Designing a minibinder against a DUF1653 domain-containing protein from Robinsoniella

The surface that the binder covers has three parts: a long helix with exposed tyrosines and aliphatic side chains, strands bearing lysines and glutamates, and a short loop with backbone groups available for hydrogen bonds.

Target sequence: MRGLLSREIEQYGFICHCTEKDEMYYLTTGKTTTLYIIGSAEPHDEYEDEEEFYYTFFKEKRWQENAEIETYADHLDLLQMAERVHKYMANRARYVTTLKNMELRKQQKERMRYDK

Starting binder, 90 residues: NSSAEDALELFKELFEKLVAMLAEFGVEDPSFLEVVESASAEELKAENKEVKKQFKKADLSPEQKEEAFDLIMGTDAMEDILDDLMYDEQ

The predicted pose of the binder on its target:
Amino acid sequence: MRGLLSREIEQYGFICHCTEKDEMYYLTTGKTTTLYIIGSAEPHDEYEDEEEFYYTFFKEKRWQENAEIETYADHLDLLQMAERVHKYMANRARYVTTLKNMELRKQQKERMRYDK
Amino acid sequence: NSSAEDALELFKELFEKLVAMLAEFGVEDPSFLEVVESASAEELKAENKEVKKQFKKADLSPEQKEEAFDLIMGTDAMEDILDDLMYDEQ
């Protein structure tokens, strides 16, 4: 079942486990890291029959037998959470590309040094 | 240099930018910079967690918070990439 946040983040491949009241998304980005987003409907203080979803974005790190939890963002509304996830994913893609380019430049410099 | 060593250098650069930005916003302290030059990956990750705690405590404007969040998300993503590269080298 798709949740409210699904439309904003489905492009990244998050797996969704959502109900009308609770949303959970996860994505394994590598061997050590799984990203989690959990969200729950909360009653609105001013309008008791209205609800808003608030989300928490965190990671689980696994090293051999150990697992660690680190929270990236806590209690954000839908648009705020979508923006944080977009920023994380964009930065991740950018730095993967940067590292690839650094390796290519080293190979090019090594070749030029030997060609003389 | 290996890919993990390159990633550690990028992480150091991002961390230095984050600390410099927070110092410009009036958030202490220069002691973080003393660690960076010789820091292991584990030491730098621990310092990054401490800097983020100080960011949460700071009384920053909405514009300052947004600018810092951009850089914080970058350091988080780079840390995760570094961890995967180090795992692959074990």

The binder's helix 1 lies against target Y95, L99 and M102. Its acidic helix 4 runs from target R84 and K87, past K59 and K61, to the loop around K31. Structures and outcomes alike are computed, so each mutation's effect is predicted rather than measured.

Every step mutates the template, meaning the best binder so far, which is initially the starting design. Mutations carry forward only when a step improves on it. Residues belong to the binder unless marked as the target's.

1. Q: Is predicted binding tighter or looser after K52E+D70L+M73Q+I81E? A: Looser. I81 rests against target R92, Y95 and V96, whereas E81 pairs with the arginine but leaves the other two. K52E turns a salt bridge with target E70 into a meeting of like charges, and D70L removes one with target K87. The new ion pair probably cannot repay these losses.

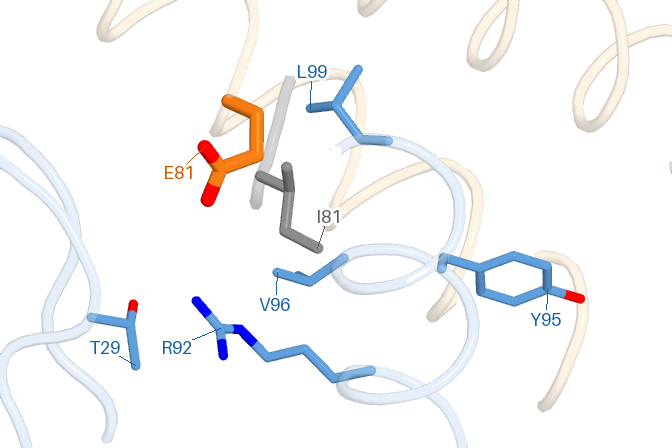
I81E, with the old side chain gray, the new one orange, and target R92, Y95, V96 and L99 blue. These views use one predicted model apiece and draw its polar contacts as dashes; the text follows the consensus of the predictions, so the two can differ.

2. Q: Is D6E+K49N+E66R+Q90V predicted to be affinity-enhancing, affinity-reducing or neutral? A: Affinity-reducing. E6 still touches target M102 but lacks the salt bridge from D6 to target K106, and E66R gives up another to target K87. Positions 49 and 90 only graze the target, so the lost charge pairs are the likelier cause.

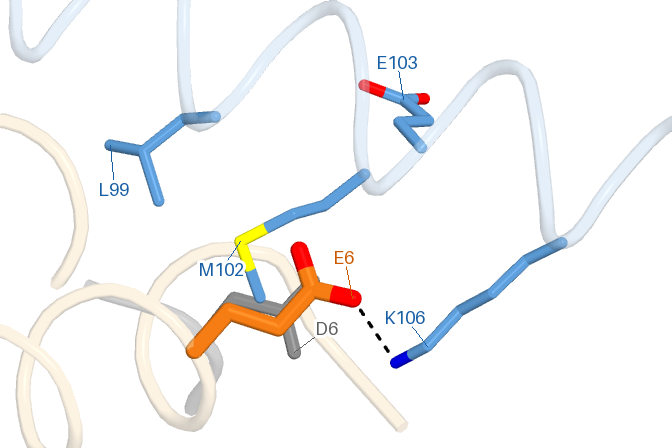
D6E beside target L99, M102, E103 and K106.

3. Q: Does M73D+D84L improve predicted binding? A: No, it makes it much worse. D84 hydrogen-bonds to target K31 and T32 and pairs with target R92, none of which a leucine side chain can do. D73 gains a salt bridge to target R84 but loses the methionine's contact with target Y72 and K87. Either mutation could be responsible.

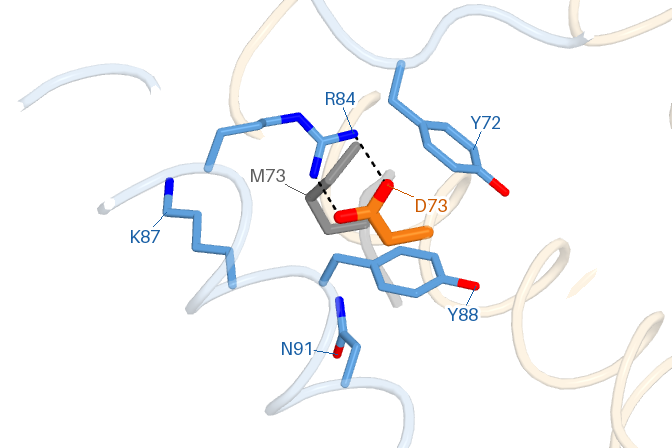
M73D among target Y72, R84, K87, Y88 and N91.

4. Q: Would N1D+K45R+A77F+D83P bind more weakly than the template, or more strongly? A: Much more weakly, by prediction. The small A77 fits against target Y88, N91 and R92, while the phenylalanine reaches toward target Y95, V96 and L99, perhaps crowding out binder I81. P83 loses the salt bridge to target K61, and proline may also distort helix 4. D1 lets go of target K106.

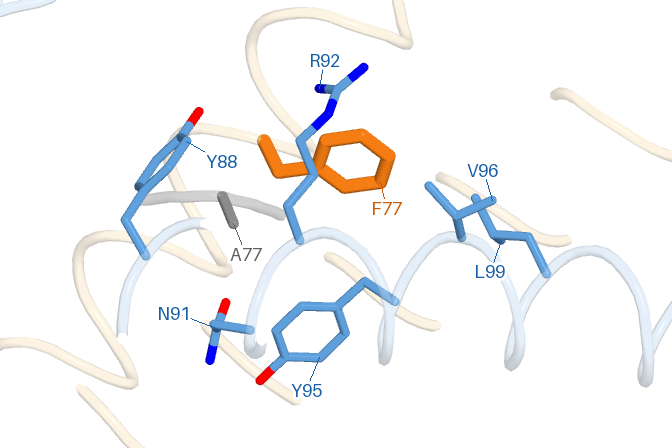
A77F with target Y88, N91, R92, Y95, V96 and L99.

5. Q: Tighter or looser binding after D84L+Y87V? A: Far looser, as modelled. In the template, D84 bonds to the target loop and Y87 lies against target K31, T32 and W63. The variant cannot be placed reliably on the target, so its contacts are unknown. Removing both a carboxylate and an aromatic ring plausibly frees this end of helix 4.

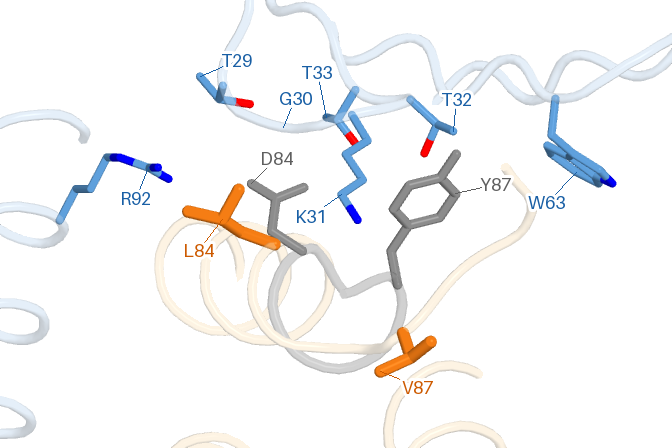
D84L+Y87V with target G30, K31, T32, W63 and R92.

6. Q: Should K49R+M78R+E79R+L85K be classed as enhancing affinity, reducing it or neutral? A: Reducing it, in the prediction. E79R replaces a salt bridge to target K59 with a like charge, a likely penalty. R49 gains a salt bridge to target E68 and R78 stays on target Y95, though binder L14 loses contact with that ring.

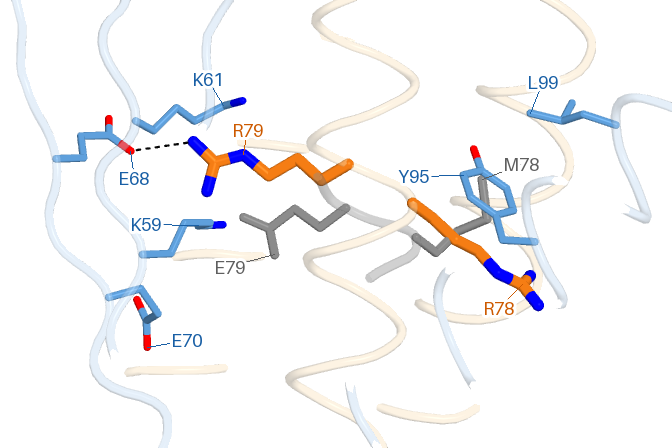
E79R+M78R near target K59, K61, E70 and Y95.

7. Q: Does D6V+L10W+D76M+M86E improve modelled binding? A: No, it is far worse. V6 and W10 both find nonpolar contact on the target helix, but the salt bridge to target K106 goes. M76 stays against target Y72, while D80 loses its pairing with target K61. The added hydrophobic surface apparently does not compensate, though no single mutation can be blamed.

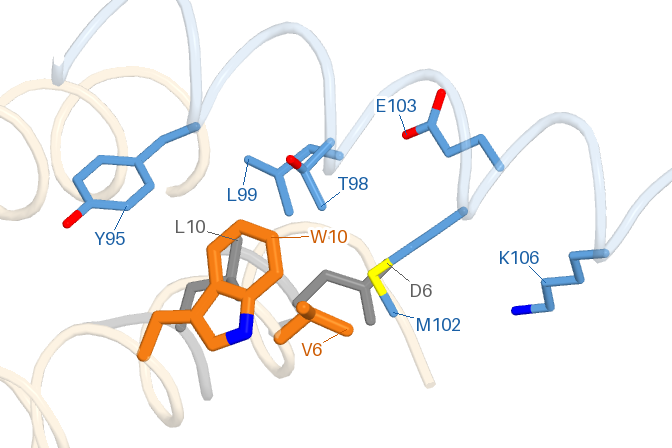
L10W+D6V against target Y95, T98, L99, M102 and K106.

8. Q: Is S3P+I81E+D84E+Y87W expected to bind more weakly or more strongly? A: More weakly. The longer E84 keeps a backbone hydrogen bond to target K31 and pairs with its side chain, but leaves target T32 and R92. W87 also loses target T32, and E81 again trades nonpolar contacts for a salt bridge. Side-chain length may matter at the loop, but these effects are not separated.

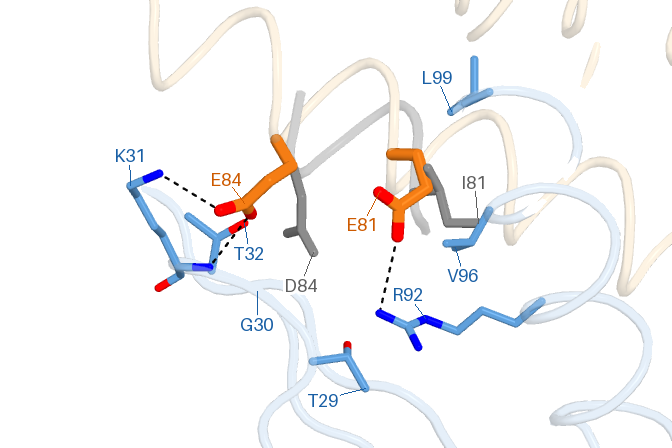
D84E+I81E with target G30, K31, T32, R92 and L99.

9. Q: Is computed binding tighter or looser after D83V+L85I? A: Looser. V83 still touches target W63 but cannot form the aspartate's salt bridge with target K61, and neighbouring D84 loses its bond to the backbone of target K31. Position 85 only brushes target L99 either way, which points to D83V as the costlier mutation.

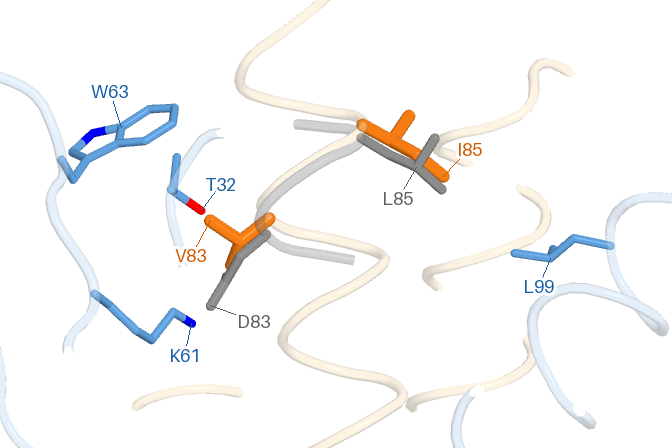
D83V+L85I near target T32, K61, W63 and L99.

10. Q: Is Y87H+D88G affinity-enhancing, affinity-reducing or neutral? A: Affinity-reducing, by prediction. Both original side chains lean on target K31, and D88 also pairs with its charge. H87 retains only target T32 and W63, while G88 offers the lysine just a backbone hydrogen bond. A poorer hold on that lysine is a reasonable explanation.

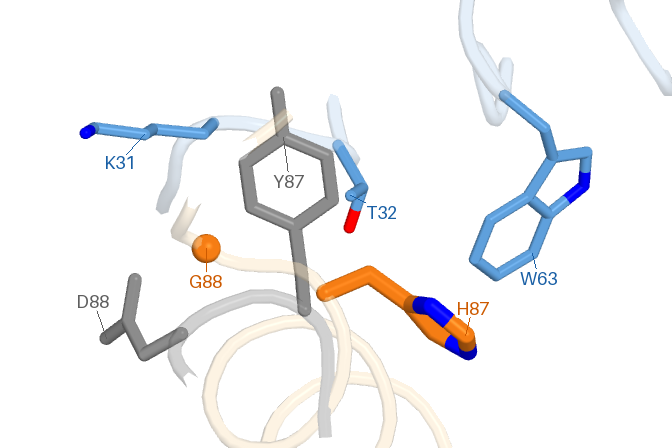
Y87H+D88G beside target K31, T32 and W63.

11. Q: Does D6N+A77I+M78A+D80G improve predicted binding? A: No, it worsens it. D80G removes salt bridges to target K59 and K61 and hydrogen bonds to target Y72 and Y88, and A78 no longer reaches target Y95. N6 hydrogen-bonds to target E103 and K106, and I77 adds contact with target Y95. The two truncations therefore look the more likely cause.

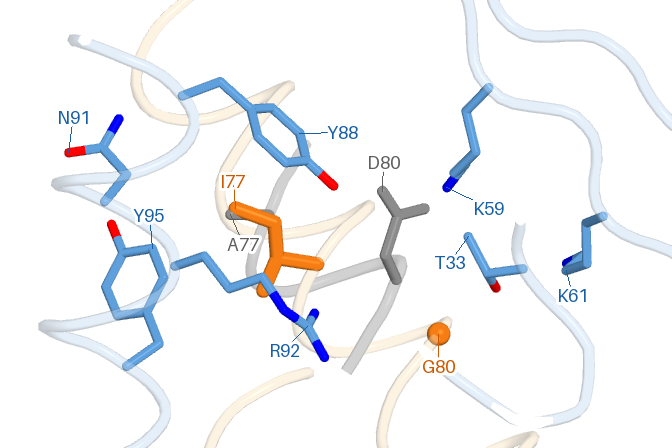
A77I+D80G among target K59, K61, Y88, R92 and Y95.

12. Q: Would K45E+E79M+D84N+Y87R be a weaker or a stronger binder than the template? A: It is predicted to be much weaker. Neutral N84 swaps the aspartate's network for a hydrogen bond to the backbone of target T29, R87 only skims the surface that the tyrosine covers, and M79 gives up target K59. A new salt bridge from E45 to target K61 seems too little in return.

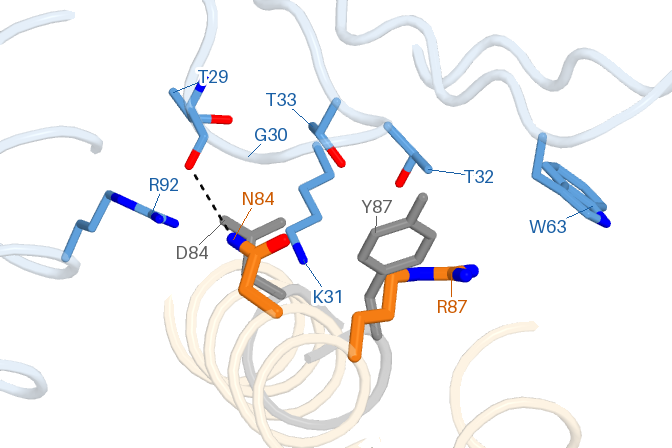
D84N+Y87R with target T29, K31, T32, W63 and R92.

13. Q: Tighter or looser binding after D6W+E79D? A: Far looser, as computed. W6 keeps target M102 but has no bond to target K106, and the shorter D79 switches from target K59 to K61. A77 and D80 both lose contact with target Y88, suggesting that helix 4 shifts. The contacts do not fully explain so large a drop.

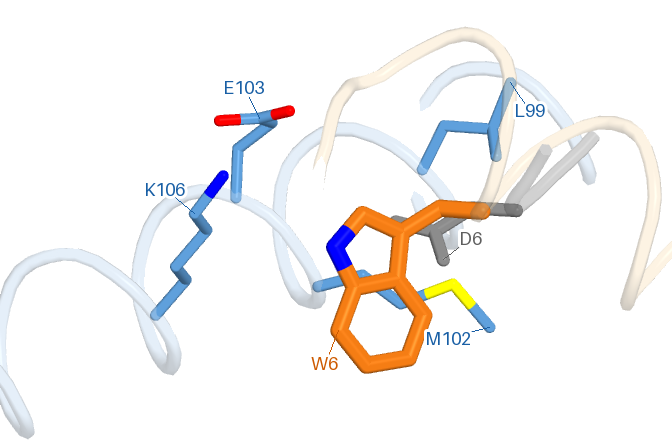
D6W beside target L99, M102, E103 and K106.

14. Q: Does D6P+L10E+D76F+A77L enhance predicted affinity, reduce it or leave it alone? A: It reduces it greatly. L10 sits on target T98, L99 and M102, a largely nonpolar patch that the charged E10 abandons. P6 loses target K106 and may strain helix 1. F76 and L77 broaden their own contacts, but D80 loses its hydrogen bond to target Y88.

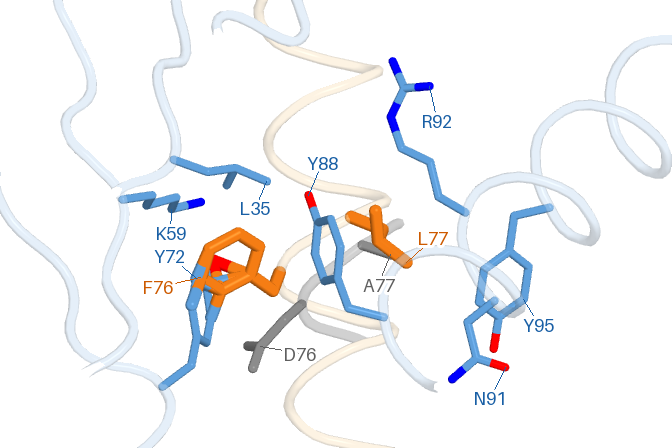
D76F+A77L among target K59, Y72, Y88, R92 and Y95.

15. Q: Does A77G+Q90W improve modelled binding? A: No, it makes it worse. Glycine lacks the methyl group that A77 sets against target Y88, N91 and R92, and it also tends to destabilize helices. W90 finds no lasting contact, where Q90 has hardly any. The loss probably comes from position 77.

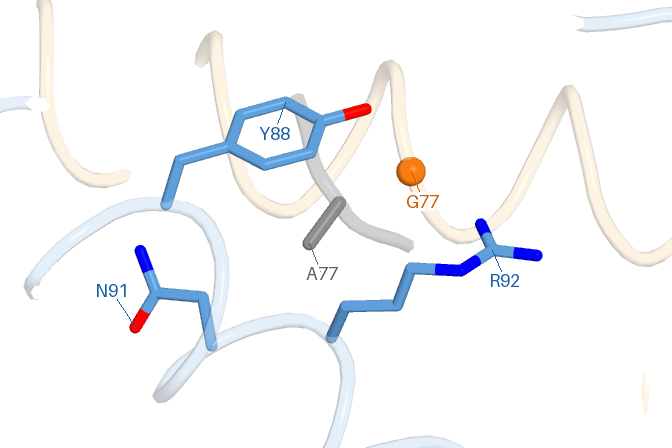
A77G facing target Y88, N91 and R92.

16. Q: Would S31E+F69M bind more weakly than the template, or more strongly? A: More strongly, by prediction, and both mutations enter the template. M69 lies against target R84 as F69 does, and M73 now touches that arginine too. A flexible methionine may let this part of helix 4 settle better. Position 31 has no stable target contact before or after, but an indirect contribution cannot be excluded.

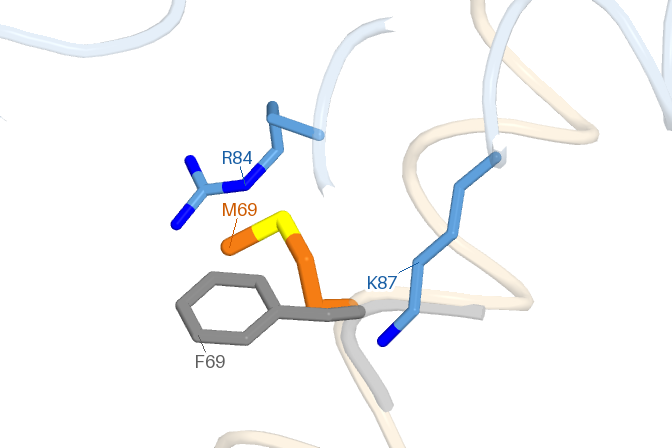
F69M near target R84 and K87.

17. Q: Is predicted binding tighter or looser after L14I+E66N+D70H+M78K? A: Looser than with the new template. I14 loses the leucine's contact with target Y95, and N66 gives up the salt bridge to target K87. K78 still lies on the tyrosine, and position 70 is marginal before and after. The first two mutations are thus plausible causes, although M69 also slips off target R84.

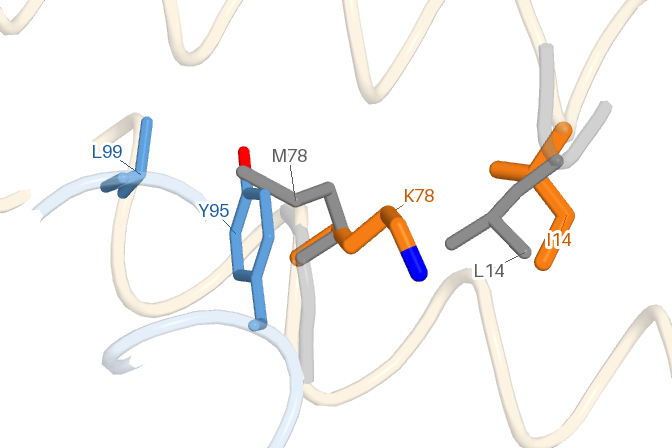
M78K+L14I beside target Y95 and L99.

18. Q: Is D84T+D88G expected to be affinity-enhancing, affinity-reducing or neutral? A: Affinity-reducing. T84 only brushes target T29 and G30, without the aspartate's hydrogen bonds or its pairing with target R92, and G88 releases target K31. The loop and its basic side chains appear to favor acidic partners.

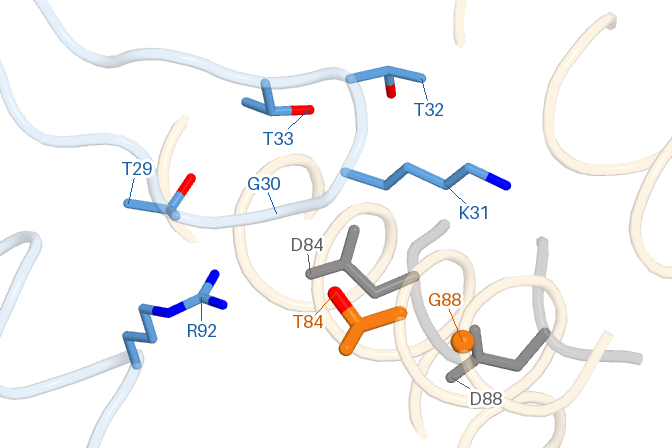
D84T+D88G with target T29, G30, K31, T32 and R92.

19. Q: Does D6N+G74N+A77I+D83E improve predicted binding? A: Yes, and all four mutations enter the template. Where G74 scarcely reaches the target, N74 hydrogen-bonds to target N91 and rests against target Y95. I77 keeps target Y88 and R92, N6 holds target K106 by a hydrogen bond in place of a salt bridge, and E83 preserves the pairing with target K61. Filling the gap at position 74 may explain the gain, but no variant isolates it.

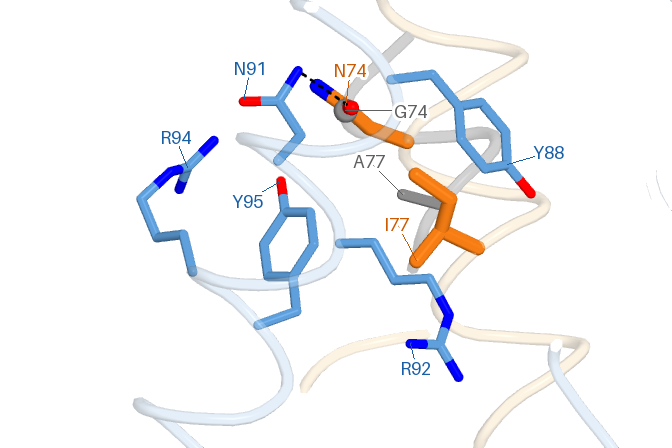
A77I+G74N against target Y88, N91, R92, R94 and Y95.

The best design overall comes from step 19 and carries D6N+S31E+F69M+G74N+A77I+D83E. It is predicted to bind far better than the starting design, and its interface is modelled with confidence.

Final sequence: NSSAENALELFKELFEKLVAMLAEFGVEDPEFLEVVESASAEELKAENKEVKKQFKKADLSPEQKEEAMDLIMNTDIMEDILEDLMYDEQ

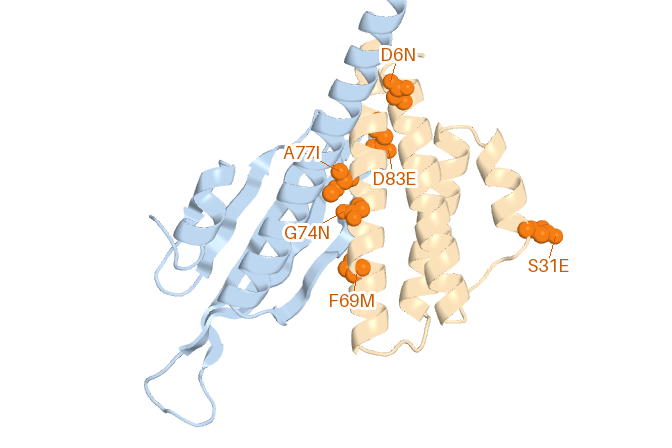
The whole final complex, with the target pale blue, the binder pale orange and the side chains that differ from the start as orange spheres.

The predictions favor a binder whose helix 4 turns acids toward the target's lysines: E79, D80 and E83 for target K59 and K61, D88 for target K31, and D70 for target K87. At the target loop they favor aspartate at 84 and tyrosine at 87. Every variant replacing either fares worse, though always with more than one mutation.

Along the target helix and neighbouring target Y72, the favored side chains are mostly uncharged: methionines at 69, 73 and 78, asparagine at 74 for target N91, and alanine or isoleucine at 77. Helix 1 supplies nonpolar A7, L10 and L14 for target Y95, L99 and M102, with aspartate or asparagine at 6 to bond with target K106.

Because the mutations come in groups, the warnings are inferences too. The predictions argue against like charges facing target K59 or added beside target E70, acids replacing the nonpolar residues at 10, 73 or 81, and phenylalanine at 77. They also disfavor putting glycine or proline in place of a helical side chain that touches the target.